Edits to a minibinder against a GrpB family protein

The target is a GrpB family protein from an unclassified Glutamicibacter.

Target sequence: MPSEWFDKPGGEPVELYESDPLWPLIAAEWTNRIQSNILPTLARVEHVGSTSIPGLIAKPVLDLQIAVPDLNDEAAYRTGLESLGLVLRQREPDHRFFRPPAGEPRLVHVHVCEQ

Starting binder: MSREEILEKYLKKLFEDADKMSNQEISTAALIIFAVILYLATKKNAKKYKKDLKKVKKVLKKSKKMPKNEFKWFENRIDEIIKMLDELLQ

Predicted structure:
Amino acid sequence: MPSEWFDKPGGEPVELYESDPLWPLIAAEWTNRIQSNILPTLARVEHVGSTSIPGLIAKPVLDLQIAVPDLNDEAAYRTGLESLGLVLRQREPDHRFFRPPAGEPRLVHVHVCEQ
Amino acid sequence: MSREEILEKYLKKLFEDADKMSNQEISTAALIIFAVILYLATKKNAKKYKKDLKKVKKVLKKSKKMPKNEFKWFENRIDEIIKMLDELLQ
């Protein structure tokens, strides 16, 4: 159940849960929010990872992938994602990883990559 | 726990504890409420869910924890879902 993993403050979900039809619905609301508020024309946002696969047991983490034209142009996406309460946790040559800060529910992982 | 119980839990949390919640917690609860309402909505419960969403909108506005553009998105999304519920009631 999404509410159970949401109620575990401060940590990453570690337990596997049976697939929940709410996972894609909640992810859709997140993708709409990002697409509308932050990246209206620059990028595509998709729900990926284990929670995007119907029927698959998974940690209840919503992985969202954002494909941008230029990954190195961090100004185009970073401030917007940070305004949603996400923190840049990891920078790699072809990838940026954002998630909520420690002490808040970490239900969403955001992966930025180049188109 | 049933989806109805999940919905009531998050509605109660927003209605009673919003002033103690961070912006991320408030926005996450609202997104869950939207998803669960869209999943559960029928003619029989649409009137109740419409009332719930109007109250959620008031709570989000009163809390003032969201940036203005973020609140506008939530306001518009709530109005959109209410329109969908109204179509069920026709």

All structures and binding effects below are computed predictions, not measurements.

Mutant 1. The starting binder, our first reference, receives E to Q at position 25 and W to Y at position 73. E25 rests on target P105, and W73 on target N32, R33 and N37. The pair is worth a look, because it greatly improves predicted binding. Q25 stays on P105, joined by binder T28. Y73 keeps a ring against N32 and R33 and hydrogen-bonds to N32 and the R33 backbone, which may suit this polar patch, though the edits are not separated. This becomes the reference.

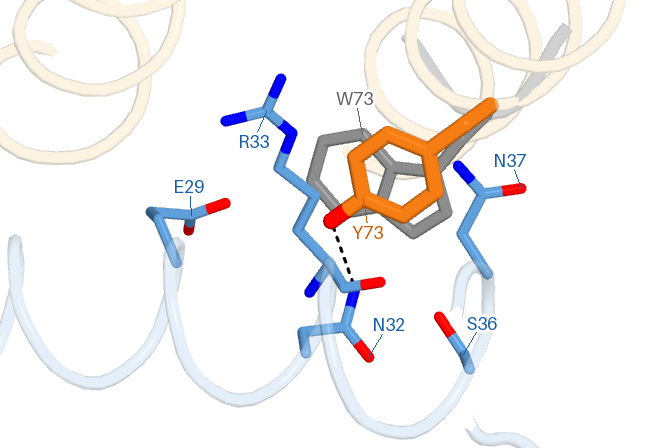
W to Y at position 73 near target N32, R33 and N37, with the old side chain gray, the new one orange and target residues blue. Dashes in these pictures mark polar contacts in a single prediction; the description keeps to bonds found in a majority of the models.

Mutant 2. The edits are I to V at position 6 and Y to H at position 39. I6 touches target M1, while Y39 covers target P21, L22 and L25. With these edits, the complex is predicted to form far less readily. V6 has no lasting contact. H39 keeps all three partners, but its smaller, more polar ring may suit them less. The reference stands.

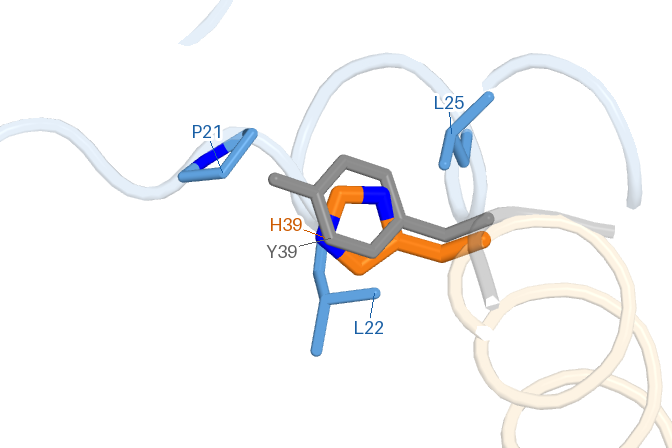
Y to H at position 39, with target P21, L22 and L25.

Mutant 3. Helix 2 takes F to S at position 34 and L to Y at position 38. F34 lies against target E29, which L38 only grazes. The variant is annotated as strongly affinity-lowering in the prediction. No reliable bound arrangement emerges. Serine may leave a gap beside E29, or tyrosine may crowd it. Neither edit is kept.

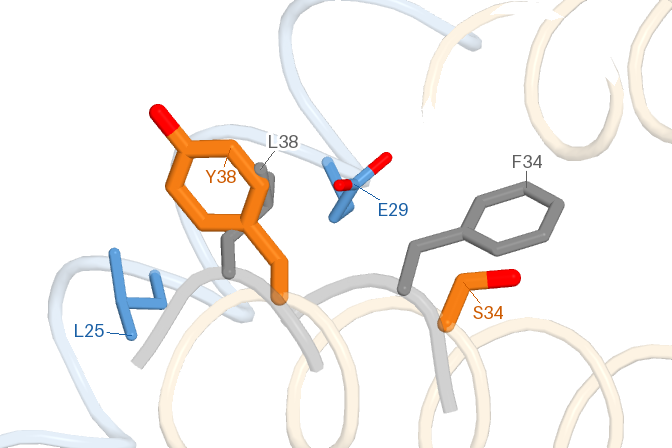
F to S at position 34 and L to Y at position 38, with target L25 and E29.

Mutant 4. Logged Y to L at position 10 and L to H at position 31. Y10 touches target F6, and L31 sits on target E29, W30 and R33. Predicted affinity: much worse. The binder cannot be placed with confidence. Histidine may be too polar for the site beside W30, though the other edit could contribute. The reference is unchanged.

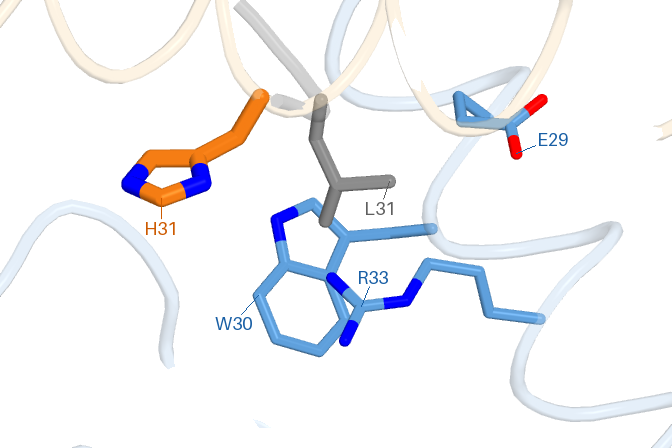
L to H at position 31, with target E29, W30 and R33.

Mutant 5. This pairs K to N at position 9 with F to K at position 34. K9 brushes target S3 and D7, and F34 leans on target E29. The pair sharply impairs predicted binding, and the docking is uncertain. Lysine could in principle pair with E29, so the result hints that ring packing matters more here than charge, assuming the peripheral edit does little. Both are dropped.

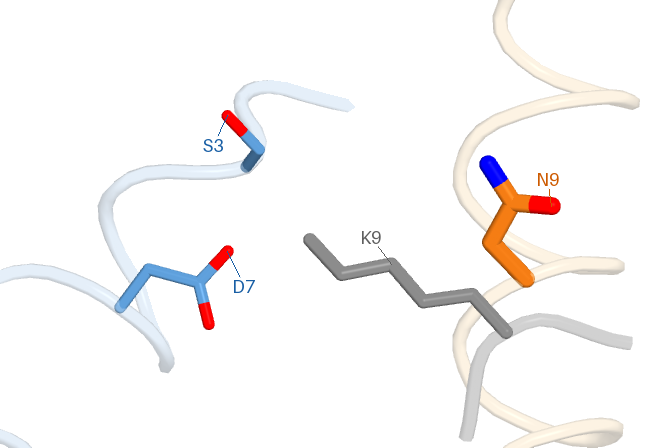
K to N at position 9, overlaid on the reference pose, with target S3 and D7.

Mutant 6. The edits are T to G at position 28 and Y to E at position 73. T28 contacts target F6 and P105, while Y73 packs and hydrogen-bonds at target N32 and R33. If the binder undergoes both, the complex is expected to form much less readily. No dependable complex is modelled. Glycine removes a packing side chain and tends to loosen helices, and glutamate removes the ring, so either could be responsible. The reference stays.

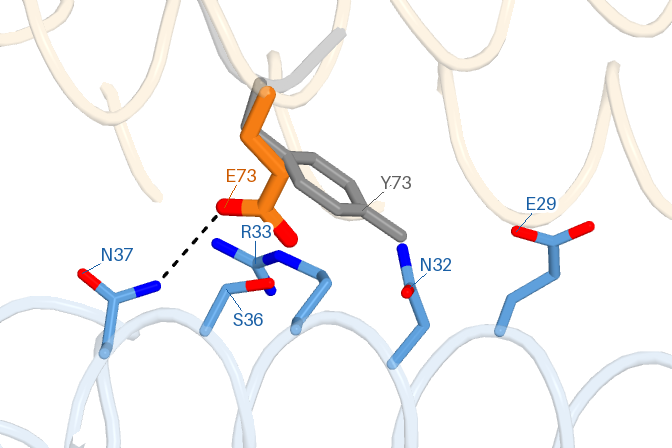
Y to E at position 73, with target N32, R33 and N37.

Mutant 7. Helix 2 takes I to M at position 32 and A to F at position 35. I32 touches target M1 and L107, and A35 fits against target L25 and I26. The variant is annotated as markedly affinity-lowering by computation, with no settled placement on the target. A ring may not fit where a methyl group meets the target helix, although methionine's part is unknown. Neither edit carries forward.

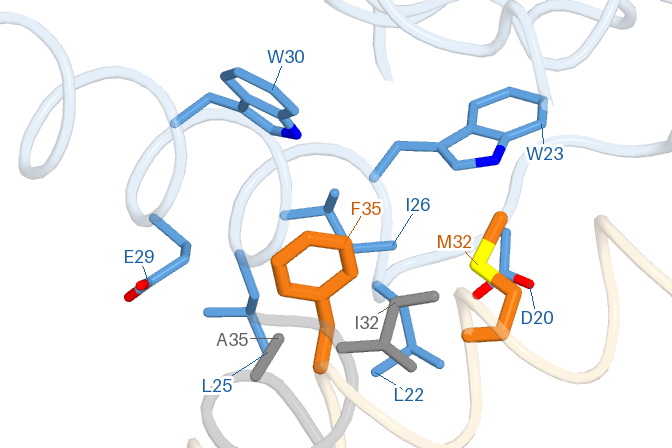
I to M at position 32 and A to F at position 35, with target L22, L25, I26 and W30.

Mutant 8. Logged Q to L at position 24 and Y to E at position 73. Q24 hydrogen-bonds to the target G85 backbone and touches E104, and Y73 holds target N32 and R33. Predicted affinity: greatly worsened. L24 reaches target W30, P100 and E104, E73 makes only a hydrogen bond to N37, and binder T28 leaves P105. Glutamate at 73 is shared with mutant 6, making the lost ring the likelier cause. The reference holds.

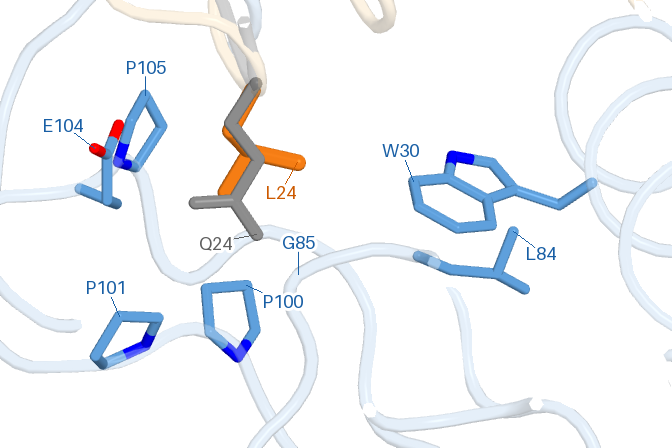
Q to L at position 24, with target W30, G85, P100 and E104.

Mutant 9. This combines Y to V at position 10 with Q to D at position 24. Y10 rests on target F6, and Q24 on target G85 and E104. Together the edits severely impair modelled binding. V10 finds no regular partner. D24 loses the backbone hydrogen bond and brings a negative charge close to E104, so repulsion is a plausible cause. Both are discarded.

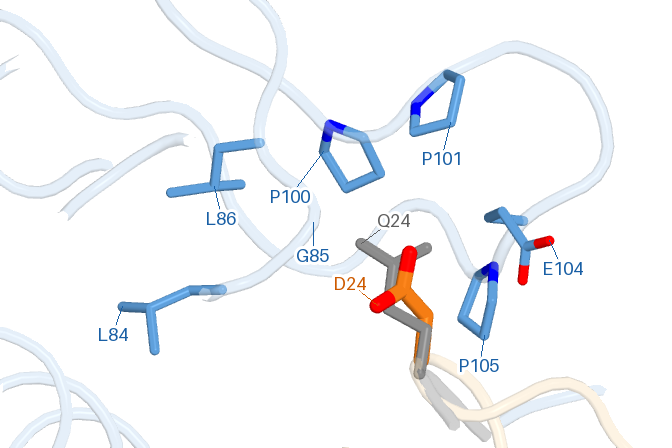
Q to D at position 24, with target G85, P100 and E104.

Mutant 10. Helix 4 takes E to W at position 70 and Y to V at position 73. E70 forms a salt bridge with target R33, and Y73 contacts R33 and N32. With both edits, the complex is predicted to form far less readily, and its geometry is unresolved. Valine probably cannot replace tyrosine's reach or hydrogen bonding, and tryptophan adds considerable bulk nearby. The reference remains.

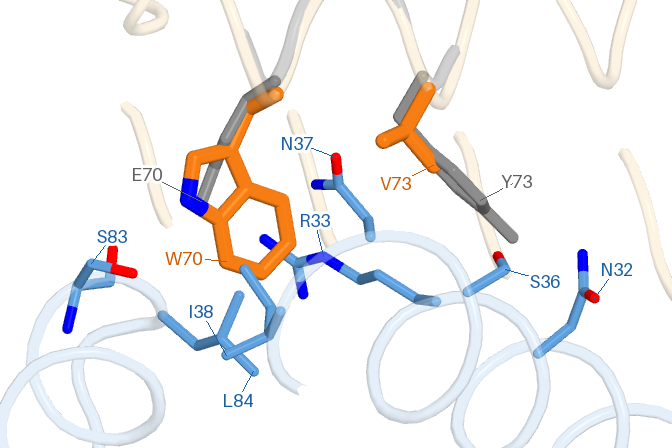
E to W at position 70 and Y to V at position 73, overlaid on the reference pose, with target N32, R33 and L84.

Mutant 11. The edits are Q to F at position 25 and R to D at position 77. Q25 touches target P105, and R77 forms a salt bridge with target E29. The variant is annotated as strongly affinity-lowering in the model, which finds no trustworthy binding mode. Aspartate would turn attraction to E29 into repulsion, a likely explanation, though the new ring may also interfere. Neither is retained.

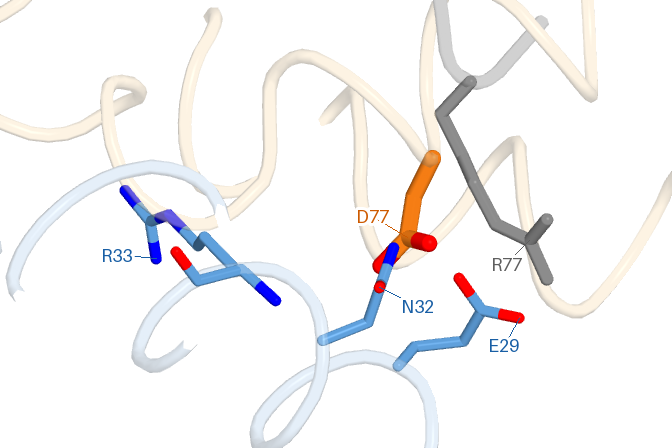
R to D at position 77, overlaid on the reference pose, with target E29, N32 and R33.

Mutant 12. Logged Q to M at position 24 and S to T at position 27. Q24 meets target G85 and E104, while S27 hardly reaches target R33. Predicted affinity: improved. M24 gives up the backbone hydrogen bond but spreads across target G85, P100, E104 and P105, and T27 packs against R33. Flexible, uncharged methionine seems suited to these proline-bearing loops, and threonine's extra methyl may help too. This becomes the reference.

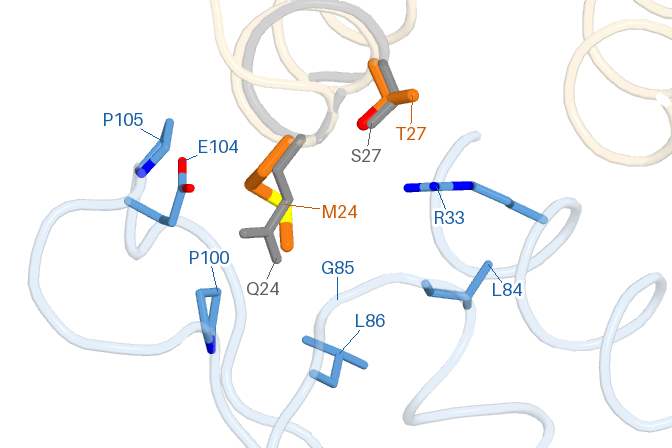
Q to M at position 24 and S to T at position 27, with target R33, G85, P100, E104 and P105.

Mutant 13. This pairs F to I at position 34 with R to A at position 77. Both original residues engage target E29, F34 by packing and R77 by a salt bridge. The pair greatly impairs predicted binding and leaves the binder's position uncertain. Removing ring and charge together probably leaves E29 poorly matched, but their shares cannot be told apart. The reference stands.

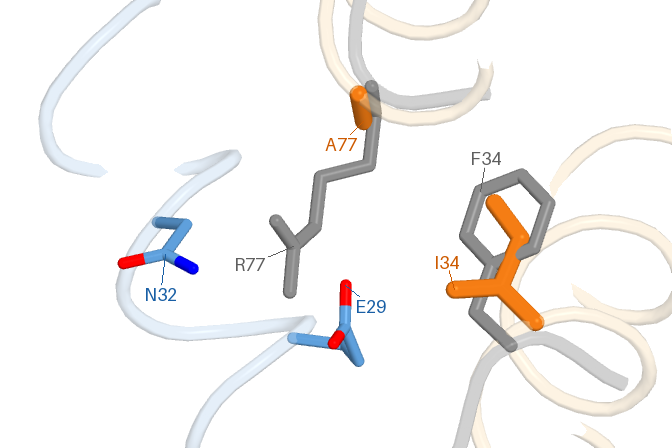
F to I at position 34 and R to A at position 77, overlaid on the reference pose, with target E29 and N32.

Mutant 14. Helix 4 takes E to W at position 70 and Y to Q at position 73. E70 pairs with target R33, while Y73 lies along target N32, R33 and S36 and bonds to the R33 backbone. After these edits, the complex is expected to form much less readily. W70 rests on target S83 and L84, and Q73 touches S36 and hydrogen-bonds to R33 and N37. These contacts apparently cannot make up for the lost ring, the lost salt bridge, or both. The edits are dropped.

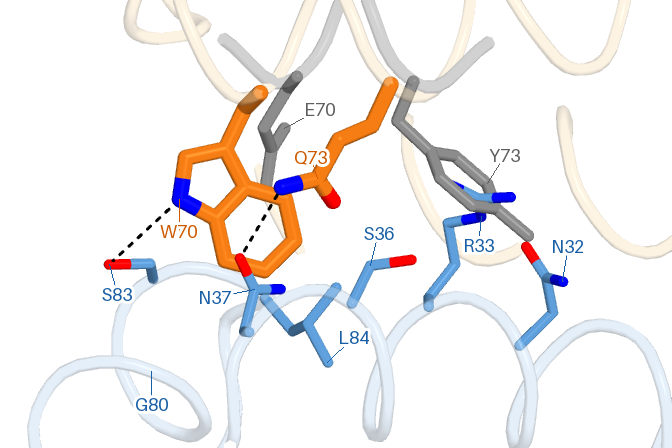
E to W at position 70 and Y to Q at position 73, with target R33, S36, N37, S83 and L84.

Mutant 15. The edits are L to Q at position 31 and F to Y at position 74. L31 sits on target E29 and W30, and F74 on target R33. The variant is annotated as sharply affinity-lowering in the prediction, with no convincing docked structure. As in mutant 4, a polar residue at 31 may be a poor neighbor for W30, though the hydroxyl added at 74 could also hurt. The reference is unchanged.

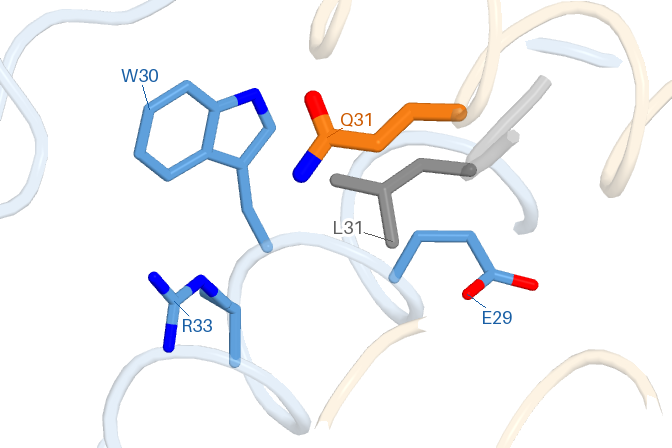
L to Q at position 31, with target E29, W30 and R33.

Mutant 16. Logged Y to H at position 10 and L to F at position 31. Y10 has no persistent contact in this reference, and L31 touches target E29 and W30. Predicted affinity: improved. H10 likewise has no steady partner, while F31 spans E29, W30 and R33. Binder T27 shifts from R33 to W30, and binder E70 loses its salt bridge with R33. The larger nonpolar ring is the likelier source of the gain, though it is not tested alone. Both edits are kept.

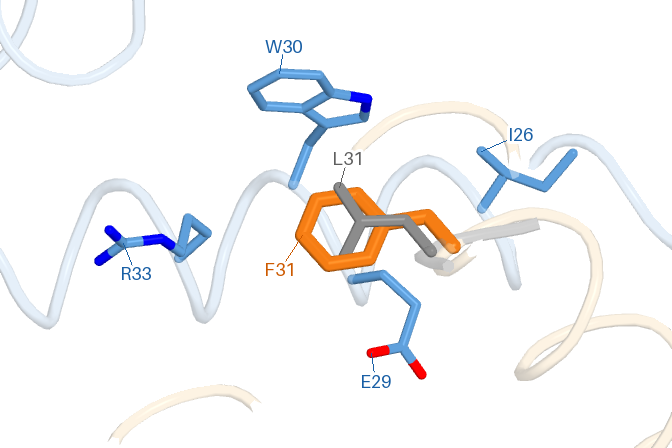
L to F at position 31, with target E29, W30 and R33.

Mutant 16 is the best design overall, with a confidently modelled interface and far better predicted binding than the start. It carries Y to H at position 10, Q to M at 24, E to Q at 25, S to T at 27, L to F at 31 and W to Y at 73.

Final binder: MSREEILEKHLKKLFEDADKMSNMQITTAAFIIFAVILYLATKKNAKKYKKDLKKVKKVLKKSKKMPKNEFKYFENRIDEIIKMLDELLQ

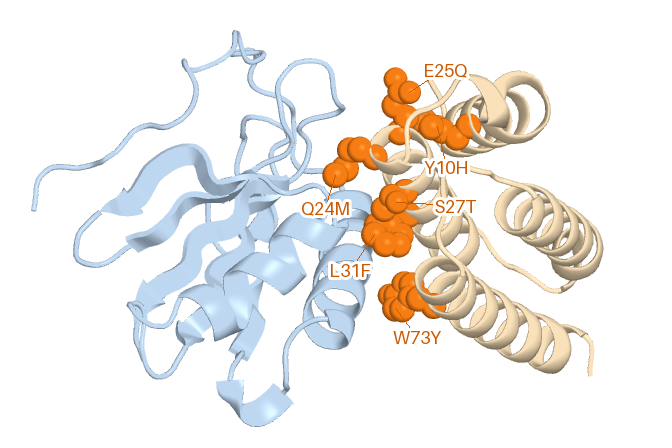
The final complex, with the target pale blue, the binder pale orange and side chains that differ from the start as orange spheres.

The predictions favor a binder that covers the target helix from P21 to S36 and reaches the neighboring loops. At the hydrophobic end, they favor small A35 against target L25 and I26, with V36 and Y39 on target L22, and binder R3 paired with target D20. In the middle, they favor nonpolar F31 by target W30, and both the F34 ring and positive R77 at target E29. At the polar end, Y73 offers target N32 and R33 a ring and hydrogen bonding, while the salt bridge from binder E70 appears dispensable. On the loops around target P105, uncharged M24, Q25 and T28 are favored.

Since the edits come in pairs, the cautions are inferences. The predictions argue against acidic residues at binder positions 24 and 77, polar ones at 31, bulk at 35, histidine at 39, and losing the ring at 34 or 73.